Variants of a minibinder against a bacterial PemK/MazF toxin

Our target is a bacterial PemK/MazF family toxin from a type II toxin-antitoxin system: MFPSLITPGVKPRPALVVSADRFHRDLPDVIVCPISSQPRYYRRPGRGDSPLRDWQAVGLRYPSTVRISKLLAVDRRIVRKGLGMLSSQDLAKVDTGLQQALGLD

Our starting design is a minibinder of 92 residues: GEEELEAAIEALQAVLAKVSFEEVKGGSNKAIRRAIKELEDADDQGSDFLDRVIENEEEIDDEKEEKLYALMNAVERILVKLEAVLARRAAQ

Predicted complex (target, then binder):
């Protein structure tokens, strides 16, 4: 999983790519979770929200949250610039949240 | 779109002009819960719009989007304070 900017319109927006590299070789699609700086998702996170502890290391300007409940498929051509790295703690929380959301736990 | 963004901004501005923590904090629990609901309704409108921006590949003005986030942050600050008042009263 890696954080990236996506351009669904013109404005770049942060998202976490959660689909595996092997699927990107043969598919036009990438599965992402949006990353939101809306205060409600880091102050009062719900079950589909994974707040980033180390959002500054990712290169984000504000406290931000991975919106697991809003995962979507996008065309790989809108996935543009790579961002920094999620910490191992933040990666583990997102991984657990995805497994729970998809019933893979 | 732009019309939905402006409507969300206007809803947040209206609730912030109507609801003051200082005036509401001394009211009944019913009055406080009513103020919380009004704040949450405007916050939900802004949040739902922002979710649609990505889903529908919308282009929106950077300055207005930043204003929307600032207003939502102000609403969240009042919500936290009002919920703390209710929690403190429930503990007495």
């Amino acid at each position: 999983m890696f954080p990236s900017l996506i351009t669904p319109g013109v404005k770049p927006r942060p998202a976490l790519v959660v689909s595996a590299d092997r699927f990107h070789r043969d598919l036009p699609d990438v599965i992402v979770c949006p990353i939101s700086s809306q205060p409600r998702y880091y102050r009062r996170p719900g079950r589909g929200d994974s707040p980033l502890r180390d959002w500054q290391a990712v290169g984000l300007r504000y406290p931000s949250t991975v919106r697991i409940s809003k995962l979507l498929a996008v065309d790989r051509r809108i996935v543009r610039k790579g961002l920094g790295m999620l910490s191992s703690q933040d990666l583990a929380k997102v991984d657990t949240g995805l497994q729970q959301a998809l019933g893979l736990d | 779109g732009e019309e939905e963004l402006e409507a969300a901004i206007e809803a947040l501005q209206a609730v912030l002009a109507k609801v003051s923590f200082e005036e509401v904090k001394g009211g009944s629990n019913k009055a406080i819960r009513r103020a919380i609901k009004e704040l949450e309704d405007a916050d939900d409108q802004g949040s739902d719009f922002l979710d649609r921006v990505i889903e529908n590949e919308e282009e929106i003005d950077d300055e207005k989007e930043e204003k929307l986030y600032a207003l939502m942050n102000a609403v969240e600050r009042i919500l936290v304070k009002l919920e703390a008042v209710l929690a403190r009263r429930a503990a007495q």

The site on the target is rich in positive charge. Arg40 and Arg43 sit on a short helix, with Arg44 just beyond it and Gln38 and Pro39 leading into it, while Lys11 and Arg13 form another basic patch. The binder faces this surface with its third and fourth helices and the loop between them.

Every structure and change in binding here comes from computation, not measurement. We compare each mutant of the binder with the incumbent, the best design so far, and keep its mutations only if it takes over.

We begin with Ile60→Tyr, in the loop, where the isoleucine only grazes target Arg13. Computed binding is essentially unchanged, so the starting design stays. The tyrosine grazes the same arginine, and its larger ring apparently finds little more to do.

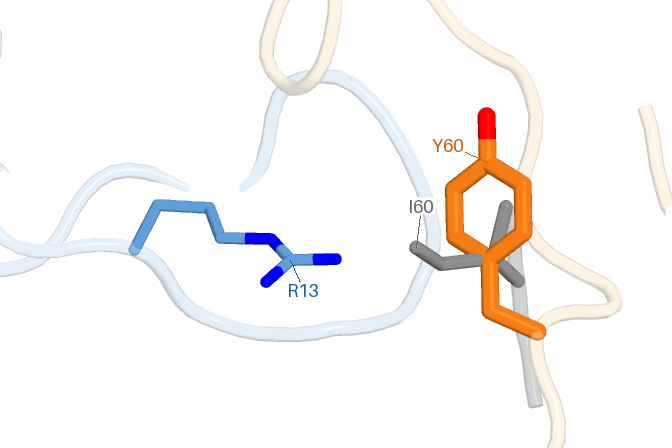
Ile60→Tyr near target Arg13, with the old side chain in gray, the new one in orange and the target in blue. In every panel, a dashed line is a polar contact in that particular model; the text goes by what most predictions agree on, which may be fewer bonds.

Next is Glu57→Gly/Leu79→Ile. The loop glutamate rests against target Pro8, and the leucine, on the fourth helix, just reaches target Arg44. The pair is predicted to improve binding and becomes the incumbent. Gly57 only brushes target Pro8 and Gly9, but Ile79 settles against target Arg44, and binder Asn73 gains a backbone hydrogen bond to target Arg43. Closer packing or a more flexible loop could be responsible.

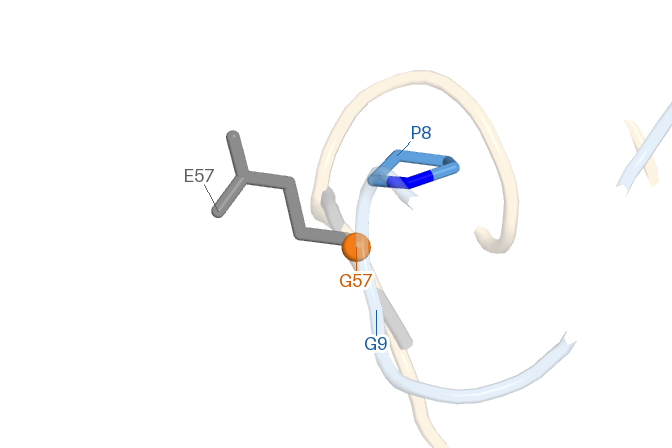
Glu57→Gly beside target Pro8 and Gly9.

In Glu59→His/Val80→Ile, we replace a loop residue lying against target Val10 and a fourth-helix residue touching target Arg43 and Arg44. The modelled interface deteriorates sharply. His59 hardly meets the valine, and Ile80 keeps only target Arg43. Binder Asp62 also loses its salt bridge to target Lys11, and binder Asn73 its hydrogen bonds to target Arg43. Either mutation may have disturbed how the binder sits.

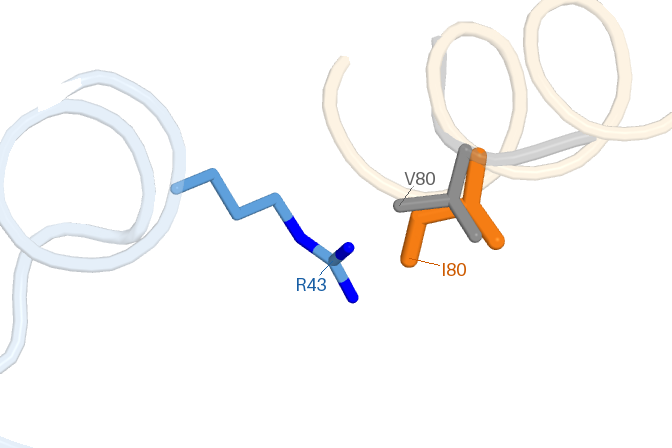
Val80→Ile by target Arg43, with the old binder laid onto the new pose.

Ser47→Trp/Ile54→Phe takes us to the third helix. The serine hydrogen-bonds to target Gln38 and Tyr41 and touches target Arg40, while the isoleucine leans on target Arg13. Computed binding drops steeply. The mutant cannot be placed reliably on the target, so we have no new contacts to interpret. Perhaps one or both aromatic rings are too bulky for this face.

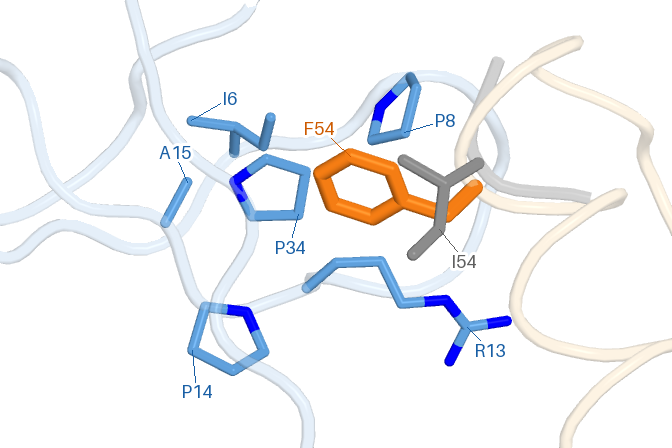
Ile54→Phe among target Ile6, Pro8, Arg13, Pro14, Ala15 and Pro34.

On the same helix, Leu50→Gln changes a side chain that sits against target Gln38. This is expected to reduce affinity greatly. The new glutamine scarcely reaches that residue, and binder Asp43 loses its salt bridge to target Arg44. Two glutamines could in principle hydrogen-bond, but this spot seems better served by leucine's nonpolar surface.

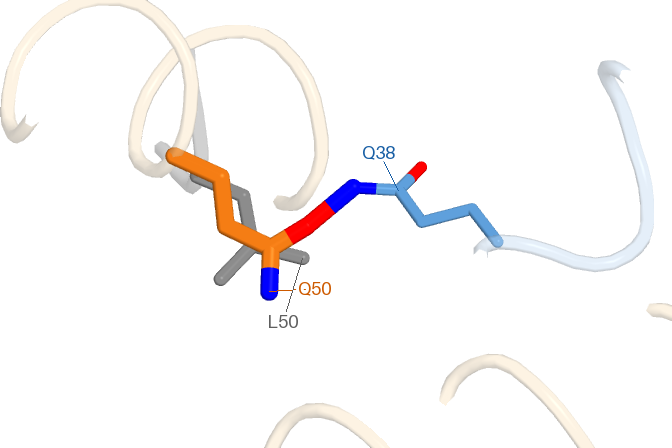
Leu50→Gln opposite target Gln38.

Tyr69→Arg alters another neighbor of target Gln38, this time on the fourth helix. It is predicted to impair binding severely. The packing against Gln38 is gone, and the new arginine lies close to target Arg13. Trading an aromatic surface for a repelling charge is the likely cost.

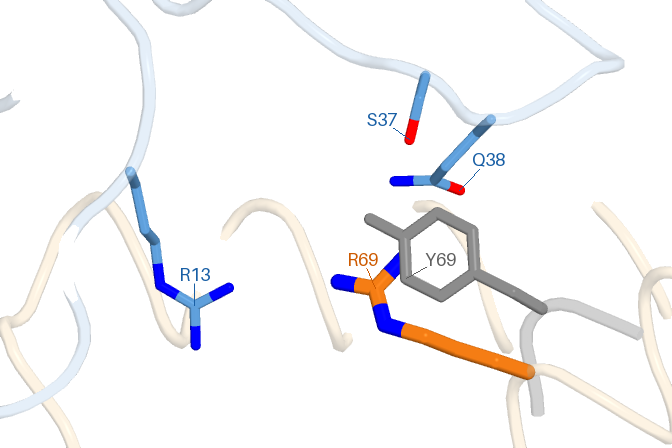
Tyr69→Arg with target Arg13, Ser37 and Gln38.

Now consider Glu55→Val/Arg77→Asn. The glutamate, on the third helix, forms a salt bridge with target Lys70, and the arginine, on the fourth, sits near the like charge of target Arg43. Computed binding goes down. Asn77 replaces that repulsion with a hydrogen bond, but Val55 finds no lasting partner, and binder Asn73 loses its backbone hydrogen bond to target Arg43. The losses may outweigh the gain, though we cannot separate the two mutations.

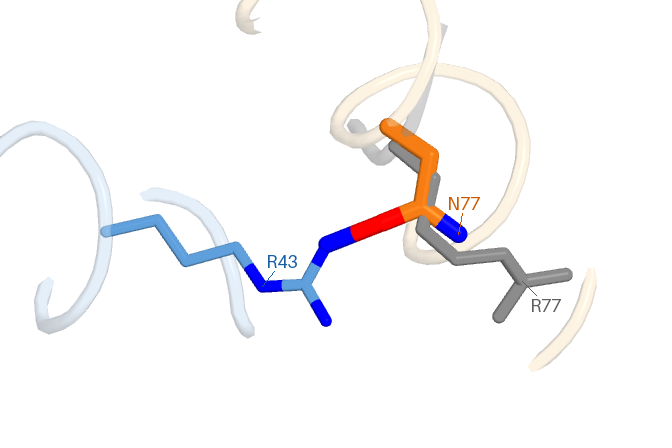
Arg77→Asn next to target Arg43.

Glu76→Ser shortens a fourth-helix residue that lies against target Pro39 and Arg40 and pairs with target Arg44. The modelled interface improves greatly, and Ser76 joins Gly57 and Ile79 in the incumbent. The serine still touches the proline and now hydrogen-bonds to target Arg43. Nearby, binder Asp43 switches from target Arg40 and Arg44 to Arg43, binder Asp48 picks up target Arg40, and binder Asp51 hydrogen-bonds to target Gln38. A smaller side chain plausibly lets the binder settle into an arrangement worth more than the salt bridges it gives up.

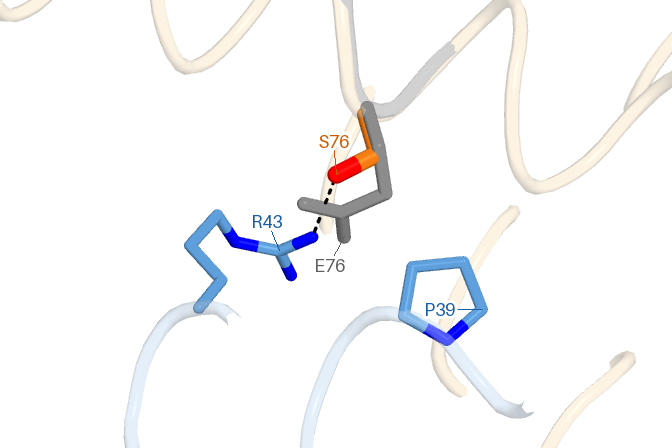
Glu76→Ser by target Pro39 and Arg43, with the old binder superimposed on the new pose.

With Gly57→Arg/Ser76→Gln, we change the loop glycine, which skims target Gly9, and the serine that meets target Pro39 and Arg43. Expected affinity falls a long way. Arg57 rests on target Pro8, while Gln76 keeps the hydrogen bond but leaves target Pro39. The three aspartate contacts we just gained disappear. That reversal fits a need for a small residue at position 76, although the arginine may share the blame.

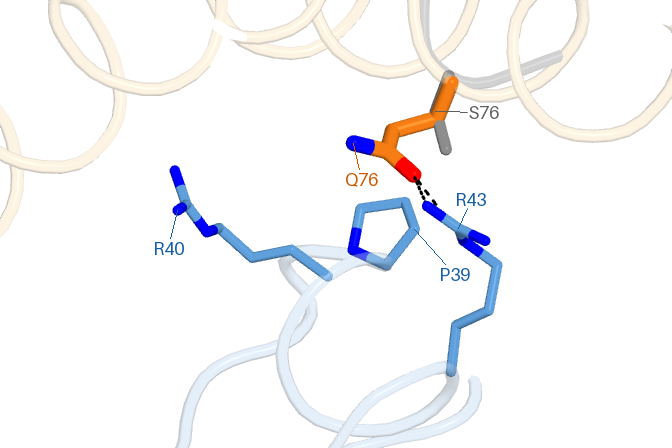
Ser76→Gln near target Pro39, Arg40 and Arg43, with the old binder laid onto the new pose.

Glu40→Ala/Asp44→Ala replaces two third-helix acids, which form salt bridges with target Arg44 and Arg40, respectively. The prediction is a large loss of binding. Ala40 has no stable contact, Ala44 only grazes target Arg40, and binder Asp51 and Glu66 lose salt bridges to target Arg40 and Arg61. Removing two negative charges opposite so basic a surface is probably costly.

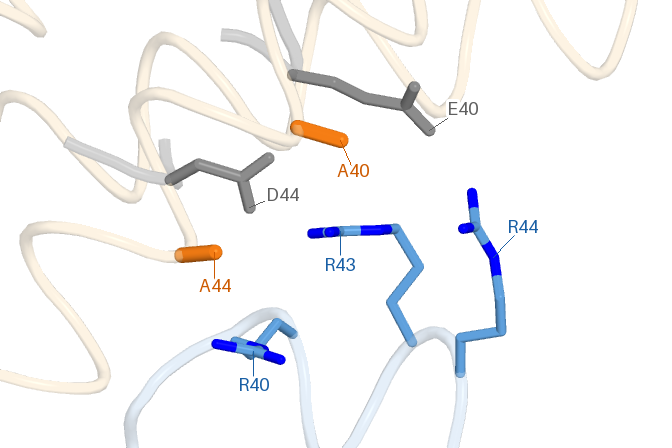
Glu40→Ala/Asp44→Ala facing target Arg40, Arg43 and Arg44.

Back on the fourth helix we have Asn73→His. In the incumbent, this asparagine lies against target Tyr62. The mutation is expected to enhance affinity, and we carry it forward. Histidine keeps the tyrosine contact, adds packing against target Pro39 and hydrogen-bonds to the backbone of target Ser37. Its ring seems to suit the spot by offering both a flat surface and polar nitrogens.

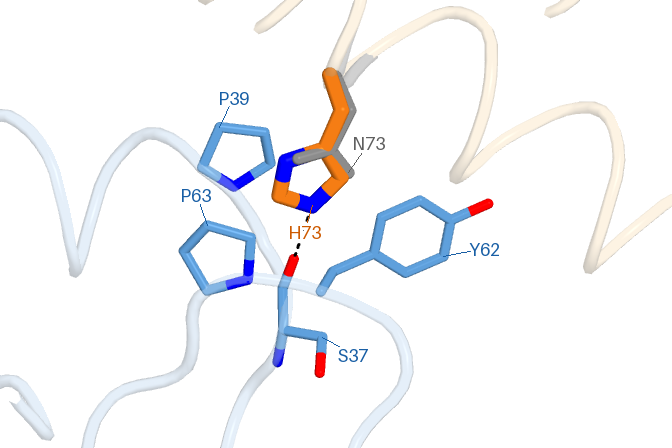
Asn73→His among target Ser37, Pro39, Tyr62 and Pro63.

Further along that helix, Val80→Glu puts an acid where the valine touches target Arg43. Predicted binding holds about level, and the valine stays. The glutamate makes only glancing contact and forms no salt bridge there. An opposite charge nearby evidently does not guarantee a pairing.

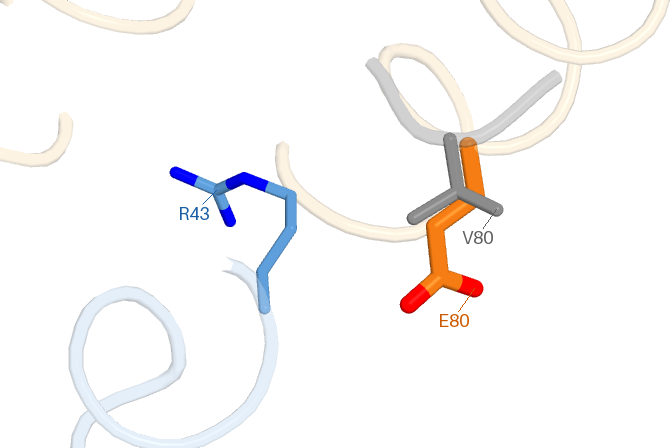
Val80→Glu alongside target Arg43.

Glu40→Asp trims one carbon from the third-helix acid paired with target Arg44. The modelled interface comes out about as good as before, so the incumbent stands. Aspartate bridges to both target Arg43 and Arg44, while binder Ser47 loses its hydrogen bond to target Gln38. These changes may offset each other, and either acid appears to serve.

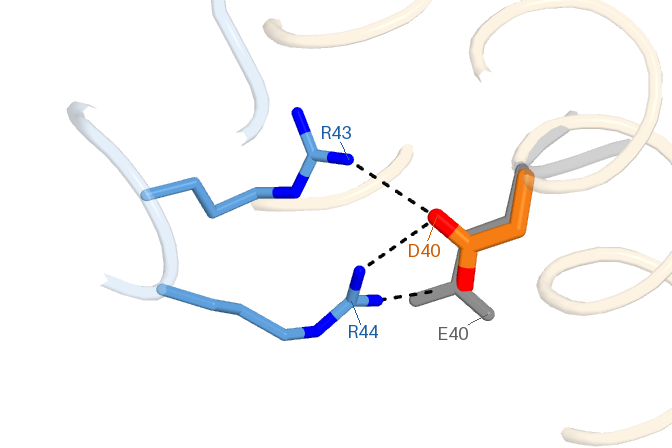
Glu40→Asp with target Arg43 and Arg44.

Glu40→Tyr/Glu65→Asp changes that same partner of target Arg44, together with a fourth-helix glutamate that bridges target Lys11 and Arg13. The combination is predicted to impair binding. Tyr40 lies against target Arg43 and Arg44 without a salt bridge, and Asp65 holds only the lysine. Binder Glu66 also loses contact with target Tyr62. Lost charge at position 40 and shorter reach at position 65 are both plausible causes.

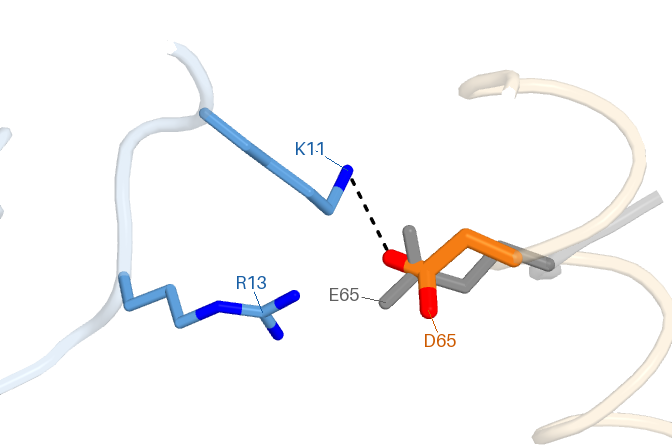
Glu65→Asp near target Lys11 and Arg13.

In Asp44→Met, we exchange a third-helix acid that pairs with target Arg40. Computed binding hardly moves, and the aspartate is retained. Methionine only brushes the arginine, but binder Ser47 gains a hydrogen bond to it, which may compensate. So this salt bridge looks dispensable, hinting that the earlier double alanine mutant suffered from losing binder Glu40, or both acids at once.

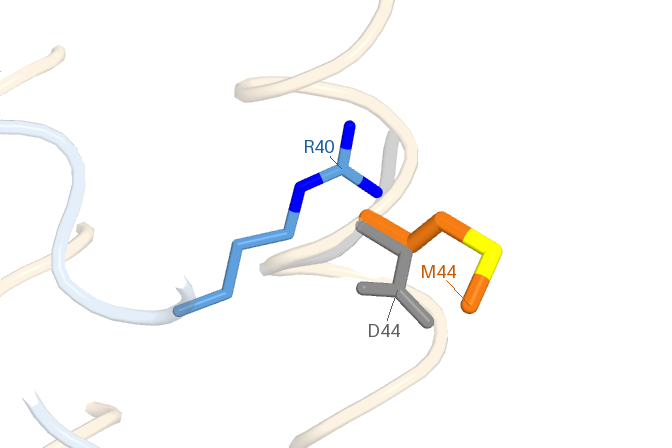
Asp44→Met beside target Arg40.

Ser47→Pro replaces the third-helix serine, which now hydrogen-bonds to target Gln38 and rests against target Arg40. Here the modelled interface deteriorates badly. Proline loses the hydrogen bond and scarcely meets the arginine, whose salt bridge with binder Asp51 also goes. Lacking both a hydroxyl and a backbone amide hydrogen, proline probably distorts the helix as well as removing a contact.

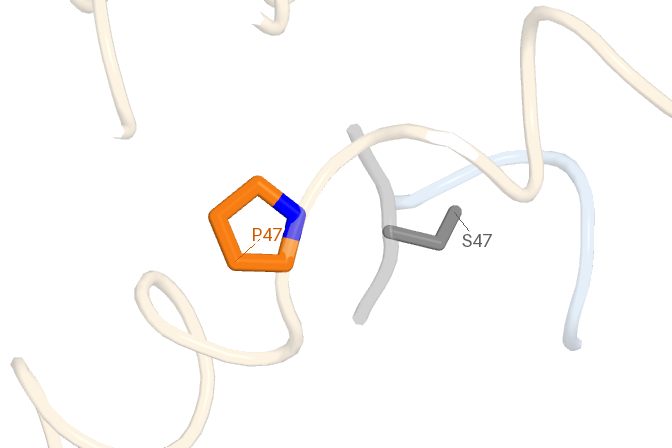
Ser47→Pro, with the old binder laid onto the new pose and no target residue close enough to draw.

The best design overall carries Glu57→Gly/Asn73→His/Glu76→Ser/Leu79→Ile. Its interface is modelled with confidence, and it is predicted to bind far better than the start. Here is its sequence: GEEELEAAIEALQAVLAKVSFEEVKGGSNKAIRRAIKELEDADDQGSDFLDRVIENGEEIDDEKEEKLYALMHAVSRIIVKLEAVLARRAAQ

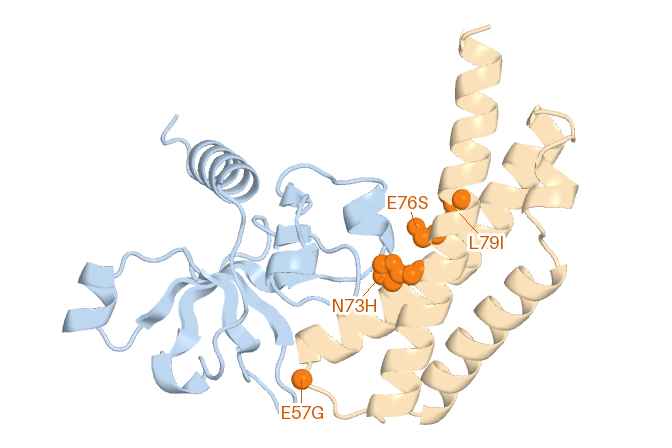
The whole final complex, with the target in pale blue, the binder in pale orange and side chains that differ from the start as orange spheres.

So what does this target want from a binder? At the center, the predictions favor close packing around target Ser37, Gln38, Pro39 and Tyr62. On the binder, that means a nonpolar Leu50, an aromatic Tyr69 and a histidine at position 73 that both packs and hydrogen-bonds. They also favor small polar residues at binder positions 47 and 76, with the clearest evidence for Ser76.

Around that center, they favor acids that can reach the target's basic side chains. Binder Glu40, Asp43, Asp48 and Asp51 meet the cluster of target Arg40, Arg43 and Arg44, while binder Asp62 and Glu65 serve the patch at target Lys11 and Arg13. Binder position 40 accepts either acid, position 44 tolerates methionine, and positions 60 and 80 allow some variation. Gly57 and Ile79 are favored as a pair, with their separate contributions unknown.

The predictions argue against a positive charge at binder position 69, glutamine at 50 and proline at 47. Less certainly, because the mutations came in pairs, they discourage bulky rings at 47 and 54, removing the acid at 40 and shortening it at 65. And even on this positive surface, they favor avoiding a long side chain at 76, where a serine does far better than a glutamate with a salt bridge.